The target is a SCO family protein from the Terrabacteria group: MPGKMRLLFWLGLALLLAACQPYTFKGTEYPEGISAEDFTLTMTEGRPFRLSDQRGKIVLMFFGFTSCPDVCPTTLAEAKRIMEGLGDETENVRFVFITVDPERDTPEQLGQYVSNFHSEIIGLTGTPEELQTVFDAYGIYAAKVPLEGSAAGYTMEHTARVFLVDQDGRLRLSYAFGTPDEDILQDVQYLLR

The starting design is an 83-residue minibinder: MSEIKEVVFEGLRLKIFGNAVVFEYRGERYILQIFRVRPVGDNVEYVVMILSEESSESYTLEFPPDTSSEEIAKRVLREFLSQ

A model of the two together, with the target as the first chain:
């Protein structure tokens, strides 16, 4: 009987430890105490979007432009799958696409671009000064790169991370380009519990 | 867009803007972000994140309140490069 009692004790302890396993985020975690810098930008339909008005919701933020050949449409296709995977929980999540190229991304073009991926994706623009303040706060590099053989053409070199601000306005997570949408969705679903 | 300051430091070409630095190291692009967290006595606690597609590192440091972002970044980069 002693050997069977020891086995049952260790099995019971192992089950308790497994049941108490903490969740491990898939995204890069920011240390405790970092509040997301507030900002106000303009939605493509003309209404203001203020980050601090989004308390109680998760905000996913991506910085890009509509003339981006690969990174932005890939990321927005992932955003579409995330929003679809949330179902009714989309009311508790915001996905914002902030232009790094306001000169070419007019409100009309930006709005049509994001809506082609999912109707709940929010396009944001602003004055160059307003946008640069946000870029500085979130470490967003954005620079024009001339296209060879085109006098008027350029692309944008820019930071391609997705940032997650939680319901309390904390900068909690970010995701490198190429992070699977199911990993982001899993983290979002965990935070929504 | 705001002016990006370019500086060579410890063999790195730094692009400095606001509270951030972009640089290339060992074939990877890194973003260094500086966050002001809270006052600590006469100093301010900062968290500095250094991020790439492959890695992340964080540093928690204290500096006097008027310490420039460039000075904070250079101090952290010395530690990052010394690994």
């Amino acid at each position: 009987m002693p050997g069977k009692m020891r086995l049952l004790f260790w099995l019971g302890l192992a089950l308790l430890l497994a049941a108490c396993q903490p969740y491990t985020f898939k995204g890069t975690e920011y240390p405790e105490g970092i509040s997301a810098e507030d900002f106000t930008l303009t939605m493509t339909e003309g209404r203001p979007f203020r980050l601090s008005d989004q308390r109680g919701k998760i905000v996913l933020m991506f910085f890009g432009f509509t003339s981006c050949p690969d990174v932005c449409p890939t990321t927005l296709a992932e955003a579409k799958r995330i929003m679809e995977g949330l179902g009714d929980e989309t009311e508790n999540v915001r996905f914002v696409f902030i232009t790094v190229d306001p000169e070419r991304d007019t409100p009309e073009q930006l709005g049509q671009y994001v809506s082609n991926f999912h109707s709940e994706i929010i396009g944001l623009t602003g004055t160059p000064e307003e946008l640069q303040t946000v870029f500085d706060a979130y470490g967003i590099y954005a620079a024009k790169v001339p296209l060879e053989g085109s006098a008027a053409g350029y692309t944008m070199e820019h930071t391609a991370r997705v940032f997650l601000v939680d319901q309390d306005g904390r900068l909690r997570l970010s995701y490198a380009f190429g992070t699977p949408d199911e990993d982001i969705l899993q983290d979002v679903q965990y935070l929504l519990r | 867009m705001s002016e990006i300051k370019e500086v060579v430091f410890e063999g790195l070409r730094l692009k400095i803007f606001g509270n951030a630095v972009v640089f290339e190291y060992r074939g990877e692009r890194y973003i260094l972000q500086i966050f002001r967290v809270r006052p600590v006595g006469d100093n301010v606690e900062y968290v500095v994140m250094i991020l790439s597609e492959e890695s992340s590192e964080s540093y928690t440091l204290e500096f006097p309140p008027d310490t420039s972002s460039e000075e904070i970044a250079k101090r952290v980069l010395r530690e990052f490069l010394s690994q």

The site combines several target loops with neighboring helix and strand residues. At one side, the target's Tyr30, Pro31, Ile34 and Leu171 form a largely nonpolar patch, covered by the binder's Phe35, Val47 and Met49. At the other, the target's Gly139 to Tyr141 meet the binder's Ile4, Lys15, Phe17, Ala20 and Val22. Between them, the binder's Gln33 hydrogen-bonds to the target's Tyr30 and the backbone of its Tyr138.

All structures and binding effects described here come from computation, not from measurement. Each candidate is compared with the parent, the best design up to that point, and replacements always refer to binder positions.

The first candidate, Q33K/F35W/M49V/L51M, is predicted to impair binding severely. The model cannot place it reliably, so its new contacts are unknown. It changes the central hydrogen-bonding glutamine along with nonpolar side chains facing the target's Tyr30 and Arg161, and no single replacement can be blamed.

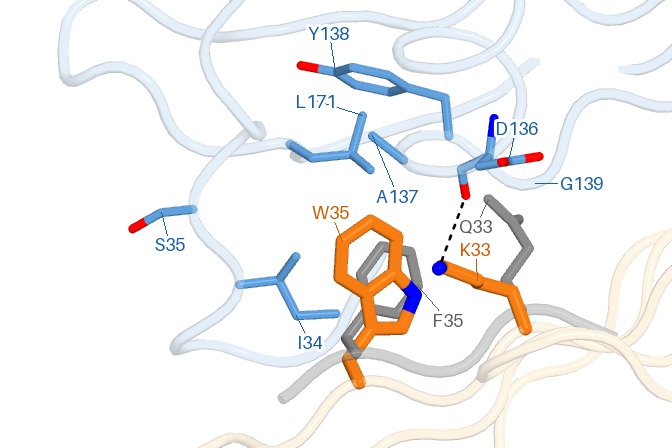
F35W and Q33K near the target's Ile34, Tyr138 and Leu171, with old side chains gray, new ones orange and target residues blue. Only one of the repeated predictions is pictured each time, with dashes for its possible hydrogen bonds; the text follows the consensus of the predictions, so the two can differ.

With L51M alone, predicted affinity decreases. Leu51, on the fifth strand, rests against the target's Arg161, whereas methionine lies against Thr28 and Tyr30. The binder's Gln33 also loses its hydrogen bond to Tyr30 and gains one to the target's Ala137 backbone. The longer side chain may be disturbing the center of the interface.

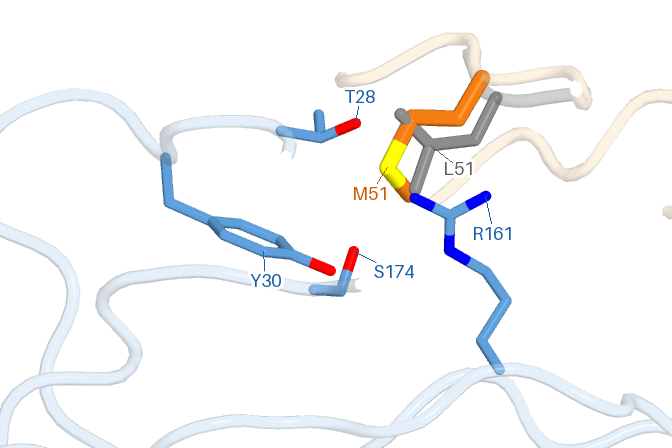
L51M among the target's Thr28, Tyr30 and Arg161.

F35Y/M49Q is much less likely to bind, by the model, and has no dependable bound structure. Both replacements put polar groups where nonpolar side chains covered the target's Tyr30 patch. Burying such groups without partners is costly, which may explain the result.

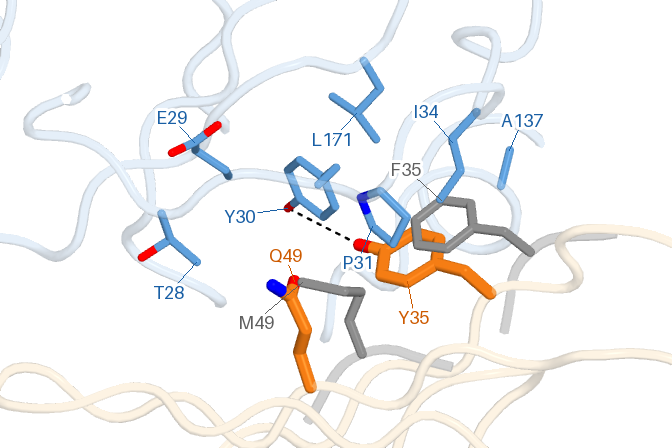
F35Y and M49Q beside the target's Tyr30, Pro31, Ile34 and Leu171.

T60I/S82A is predicted to improve binding and becomes the parent. Position 60 lies on the sixth strand and position 82 in the helix. Neither touches the target consistently, before or after, so contacts do not explain the gain. Isoleucine suits strands and alanine suits helices, so a steadier fold is one possibility.

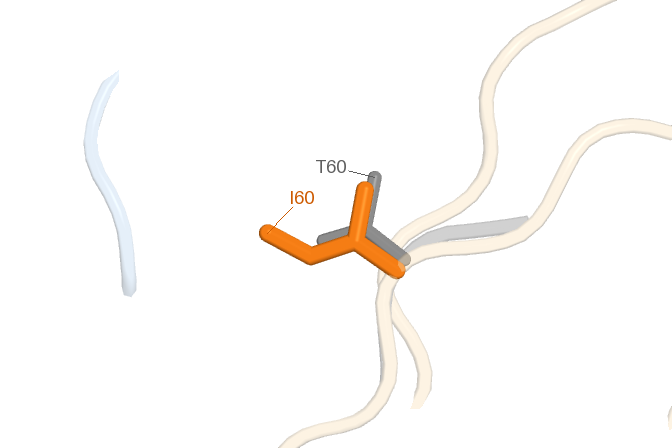
T60I, with no target residue near enough to draw.

I4T/I31A/M49I/L51V leaves predicted binding essentially unchanged, and the parent stays. Thr4 adds a hydrogen bond to the target's Tyr141, while Ala31 gives up isoleucine's contact with Thr159. Ile49 still covers the target's Tyr30 and Pro31, and Val51 still reaches Arg161. Branched nonpolar side chains appear acceptable at these last two positions.

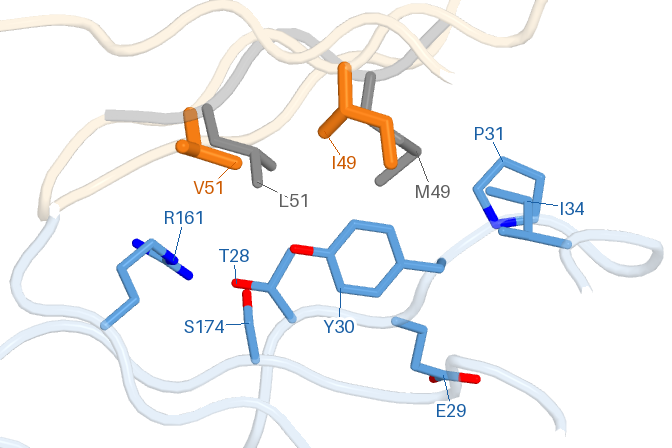
M49I and L51V facing the target's Tyr30, Pro31 and Arg161.

For F17H/V47A/M49E/L51F, predicted affinity falls sharply. His17 forms hydrogen bonds to the target's Gln132 and the backbone of Ala142, and Phe51 keeps the contact with Arg161. However, Ala47 no longer reaches the target's Ile34, and Glu49 leaves Pro31 while remaining against Tyr30. A charge on this nonpolar patch is a plausible cause, though it is not tested alone.

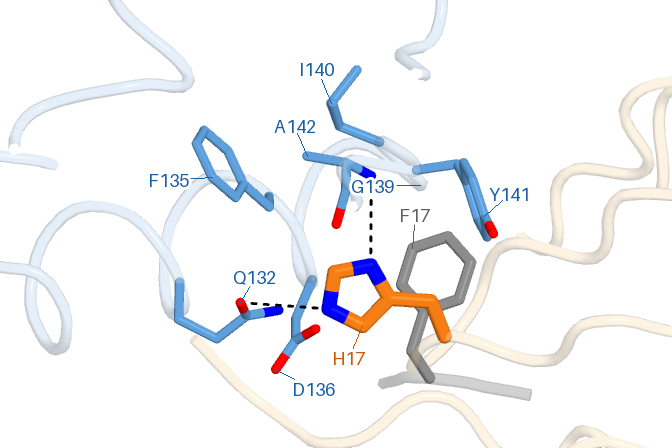
F17H near the target's Gln132, Tyr141 and Ala142.

S52E greatly increases predicted affinity and is carried forward. In the parent, Ser52 only grazes the target's Arg161. A salt bridge would be the natural guess, but the glutamate makes no persistent target contact. Elsewhere, contacts shift modestly, with the binder's Ile4 reaching the target's Ala143 and its Met1 reaching Pro128 and Phe135. The gain belongs to this replacement, yet the contacts offer no clear reason for its size.

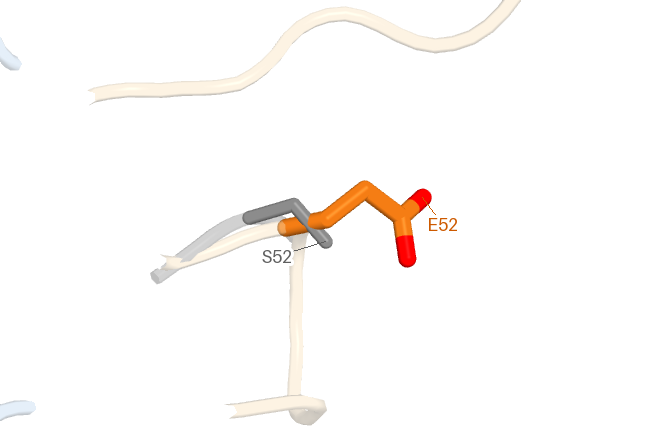
S52E, with no target residue within drawing distance.

F17W/R29M/F35A/E53F is predicted to impair binding heavily, and no convincing complex emerges. Methionine cannot keep Arg29's salt bridge to the target's Glu157, and alanine removes the ring that covered its Tyr30, Ile34, Tyr138 and Leu171. Larger rings also arrive at position 17 and loop position 53. Any of these could contribute.

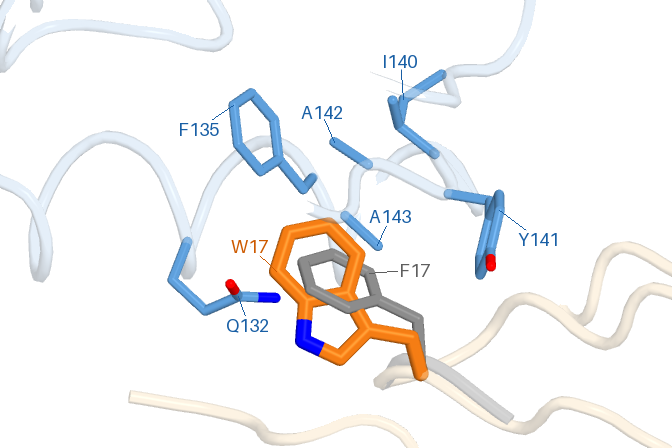
F17W beside the target's Phe135, Ile140 and Tyr141.

K15Y/F17Y/F35I/S58Y is about as likely to bind as the parent, by the model, and is not kept. Tyr15 loses lysine's contact with the target's Tyr141 and its salt bridge to Glu157. Tyr17 stays on Tyr141, Ile35 retains only the target's Tyr30, and Tyr58 touches Pro31 as serine did. The binder's Arg38 gains a hydrogen bond to the target's Gly33 backbone, which may offset some of the losses.

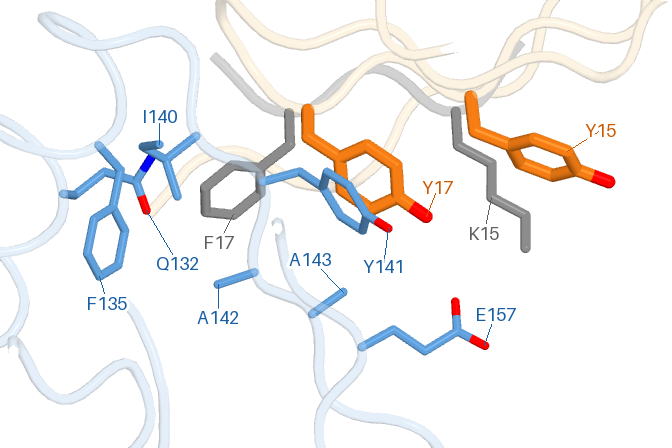
F17Y and K15Y around the target's Tyr141, Ala143 and Glu157.

With I4T/F17K/F35L/E57A, predicted affinity rises, and this candidate becomes the parent. Lys17, on the second strand, gives up much of phenylalanine's packing but stays against the target's Tyr141 and hydrogen-bonds to the backbone of Ala142. Leu35 keeps the target's Tyr30, Tyr138 and Leu171, losing Ile34. Thr4 only brushes the target, and position 57 remains out of steady contact. The binder's Arg38 now bonds to the target's Gly33 backbone, and its Ile60 meets Pro31. The credit cannot be divided, but neither aromatic ring appears essential.

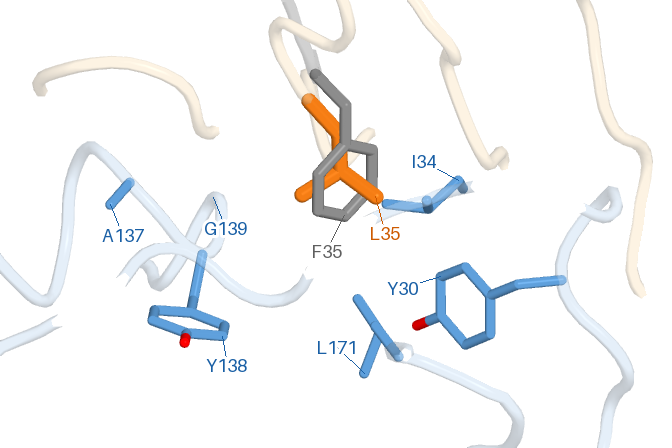
F35L against the target's Tyr30, Tyr138 and Leu171.

K17H/I31E/L35V/E53D makes little difference to predicted binding, so the parent stands. His17 preserves the bond to the target's Ala142 backbone and adds one to Gln132. Glu31 hydrogen-bonds to the target's Thr159, and the backbone of Asp53 to Arg161, while the shorter Val35 touches only Leu171. The polar gains may balance the lost packing.

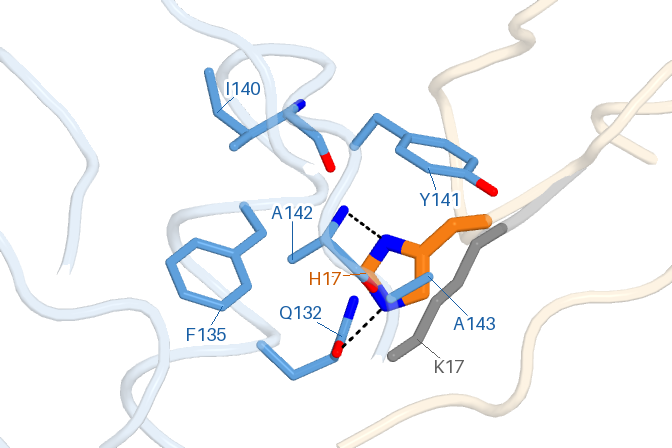
K17H near the target's Gln132, Tyr141 and Ala142.

For I31P/L35D/L51N/I60Y, predicted binding is greatly reduced, and the model finds no reliable arrangement. Proline interrupts the backbone hydrogen bonding a strand needs, and aspartate brings charge to the patch around the target's Leu171. The side chains that met the target's Arg161 and Pro31 change too. Either the fold or the interface could be suffering.

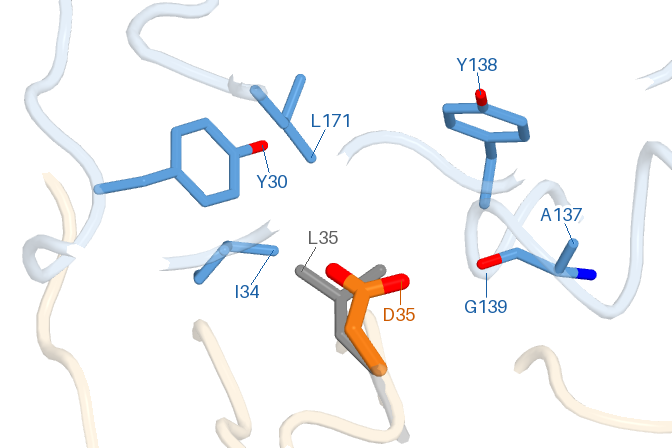
L35D laid onto the parent's pose, near the target's Tyr30, Tyr138 and Leu171.

K15R/A20I/I31Q/L51Y causes a steep fall in predicted affinity. Arg15 keeps the salt bridge to the target's Glu157, but Ile20 loses alanine's contact with Ile140, and Gln31 scarcely reaches Thr159. Tyr51 hydrogen-bonds to the target's Tyr30, while the binder's Gln33 stops packing against that ring. Extra bulk at 20 or 51 may spoil the fit, and the latter would echo L51M.

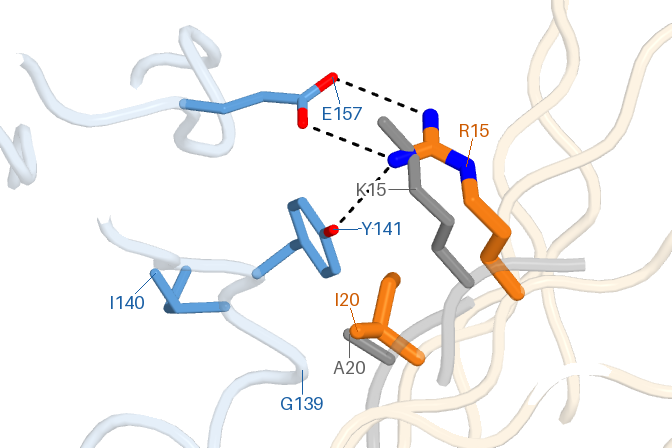
A20I and K15R by the target's Gly139, Ile140, Tyr141 and Glu157.

After R29Y, predicted binding is about the same, and arginine is retained. On the fourth strand, a salt bridge to the target's Glu157 becomes a hydrogen bond to the same residue. A neutral donor seems sufficient here, perhaps because the binder's Lys15 also pairs with that glutamate.

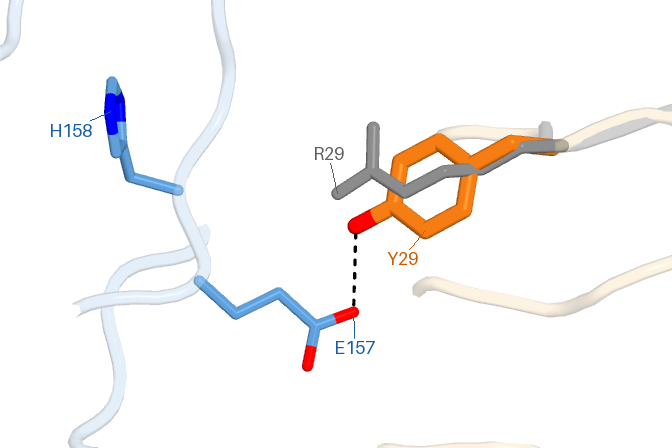
R29Y next to the target's Glu157 and His158.

E53K has no appreciable effect on predicted affinity and is set aside. Both side chains only skim the target's Ala176 and Phe177. Tolerance of a charge reversal suggests that this loop side chain contributes little.

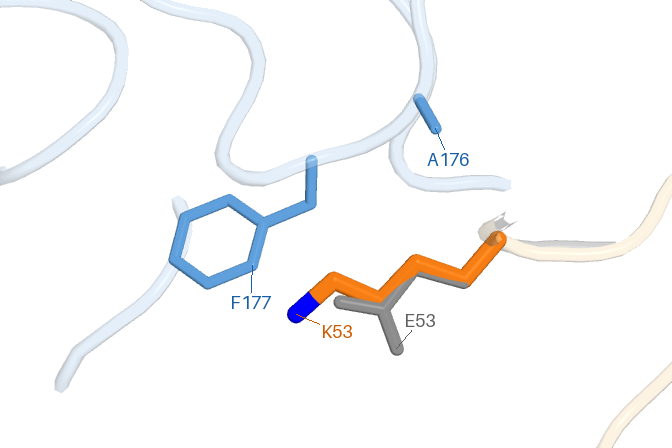
E53K near the target's Ala176 and Phe177.

With T4V/V47A/S55D/A82S, predicted affinity holds roughly steady, and the parent remains. Val4 is as marginal as threonine, and positions 55 and 82 make no steady target contact. Ala47 keeps the target's Ile34 but loses Pro31, which the binder's Met49 now touches. A neighbor can apparently cover for the smaller side chain.

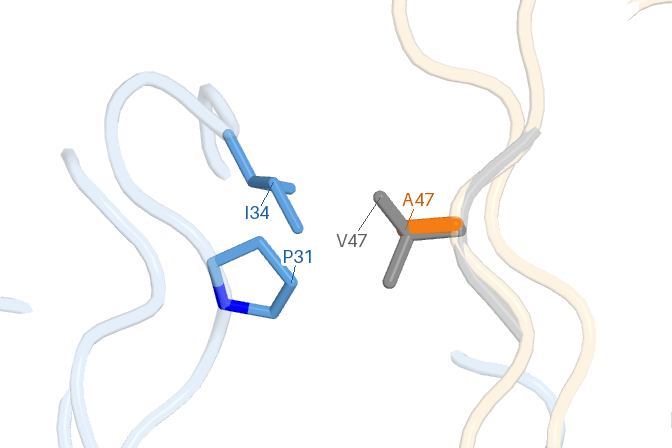
V47A facing the target's Pro31 and Ile34.

I31L leaves predicted binding much as it was and is not adopted. Leucine sits against the target's Thr159 just as isoleucine does, so the exact branching seems unimportant.

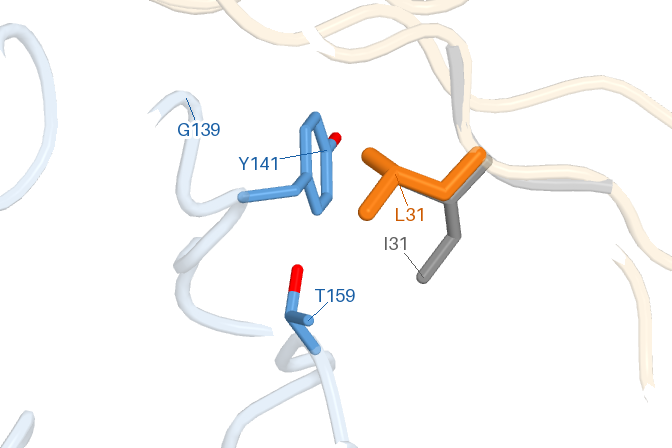
I31L among the target's Gly139, Tyr141 and Thr159.

The best design overall carries I4T/F17K/F35L/S52E/E57A/T60I/S82A. Its predicted binding is far better than that of the starting design, and the model is confident in its interface.

Its sequence is: MSETKEVVFEGLRLKIKGNAVVFEYRGERYILQILRVRPVGDNVEYVVMILEEESSASYILEFPPDTSSEEIAKRVLREFLAQ

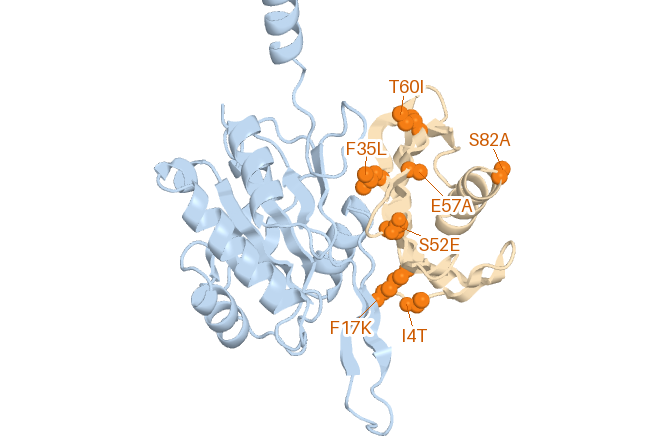
The final complex, with the target pale blue, the binder pale orange and side chains that differ from the start as orange spheres.

The predictions favor a binder that covers the target's Tyr30, Pro31, Ile34 and Leu171 with moderately sized nonpolar side chains: leucine at 35, valine at 47 and methionine at 49, supported by isoleucine at 60. Leucine at 51 suits the target's Arg161. The best design keeps Gln33 bonded to the target's Tyr30 and Tyr138 backbone, though that residue is never tested alone.

Around the target's Tyr141, they favor the binder's small Ala20 and Val22, with a residue at 17, such as lysine, that can both pack and donate a hydrogen bond. Lysine at 15 and a donor at 29 serve the target's Glu157. Glutamate at 52 is strongly favored for unexplained reasons, while positions 4, 31 and 53 tolerate some variety.

Methionine at 51 is disfavored on its own. On the evidence of combined replacements, the predictions also argue against polar or charged residues at 35 and 49, rings at 51, added bulk at 20 and proline within the fourth strand.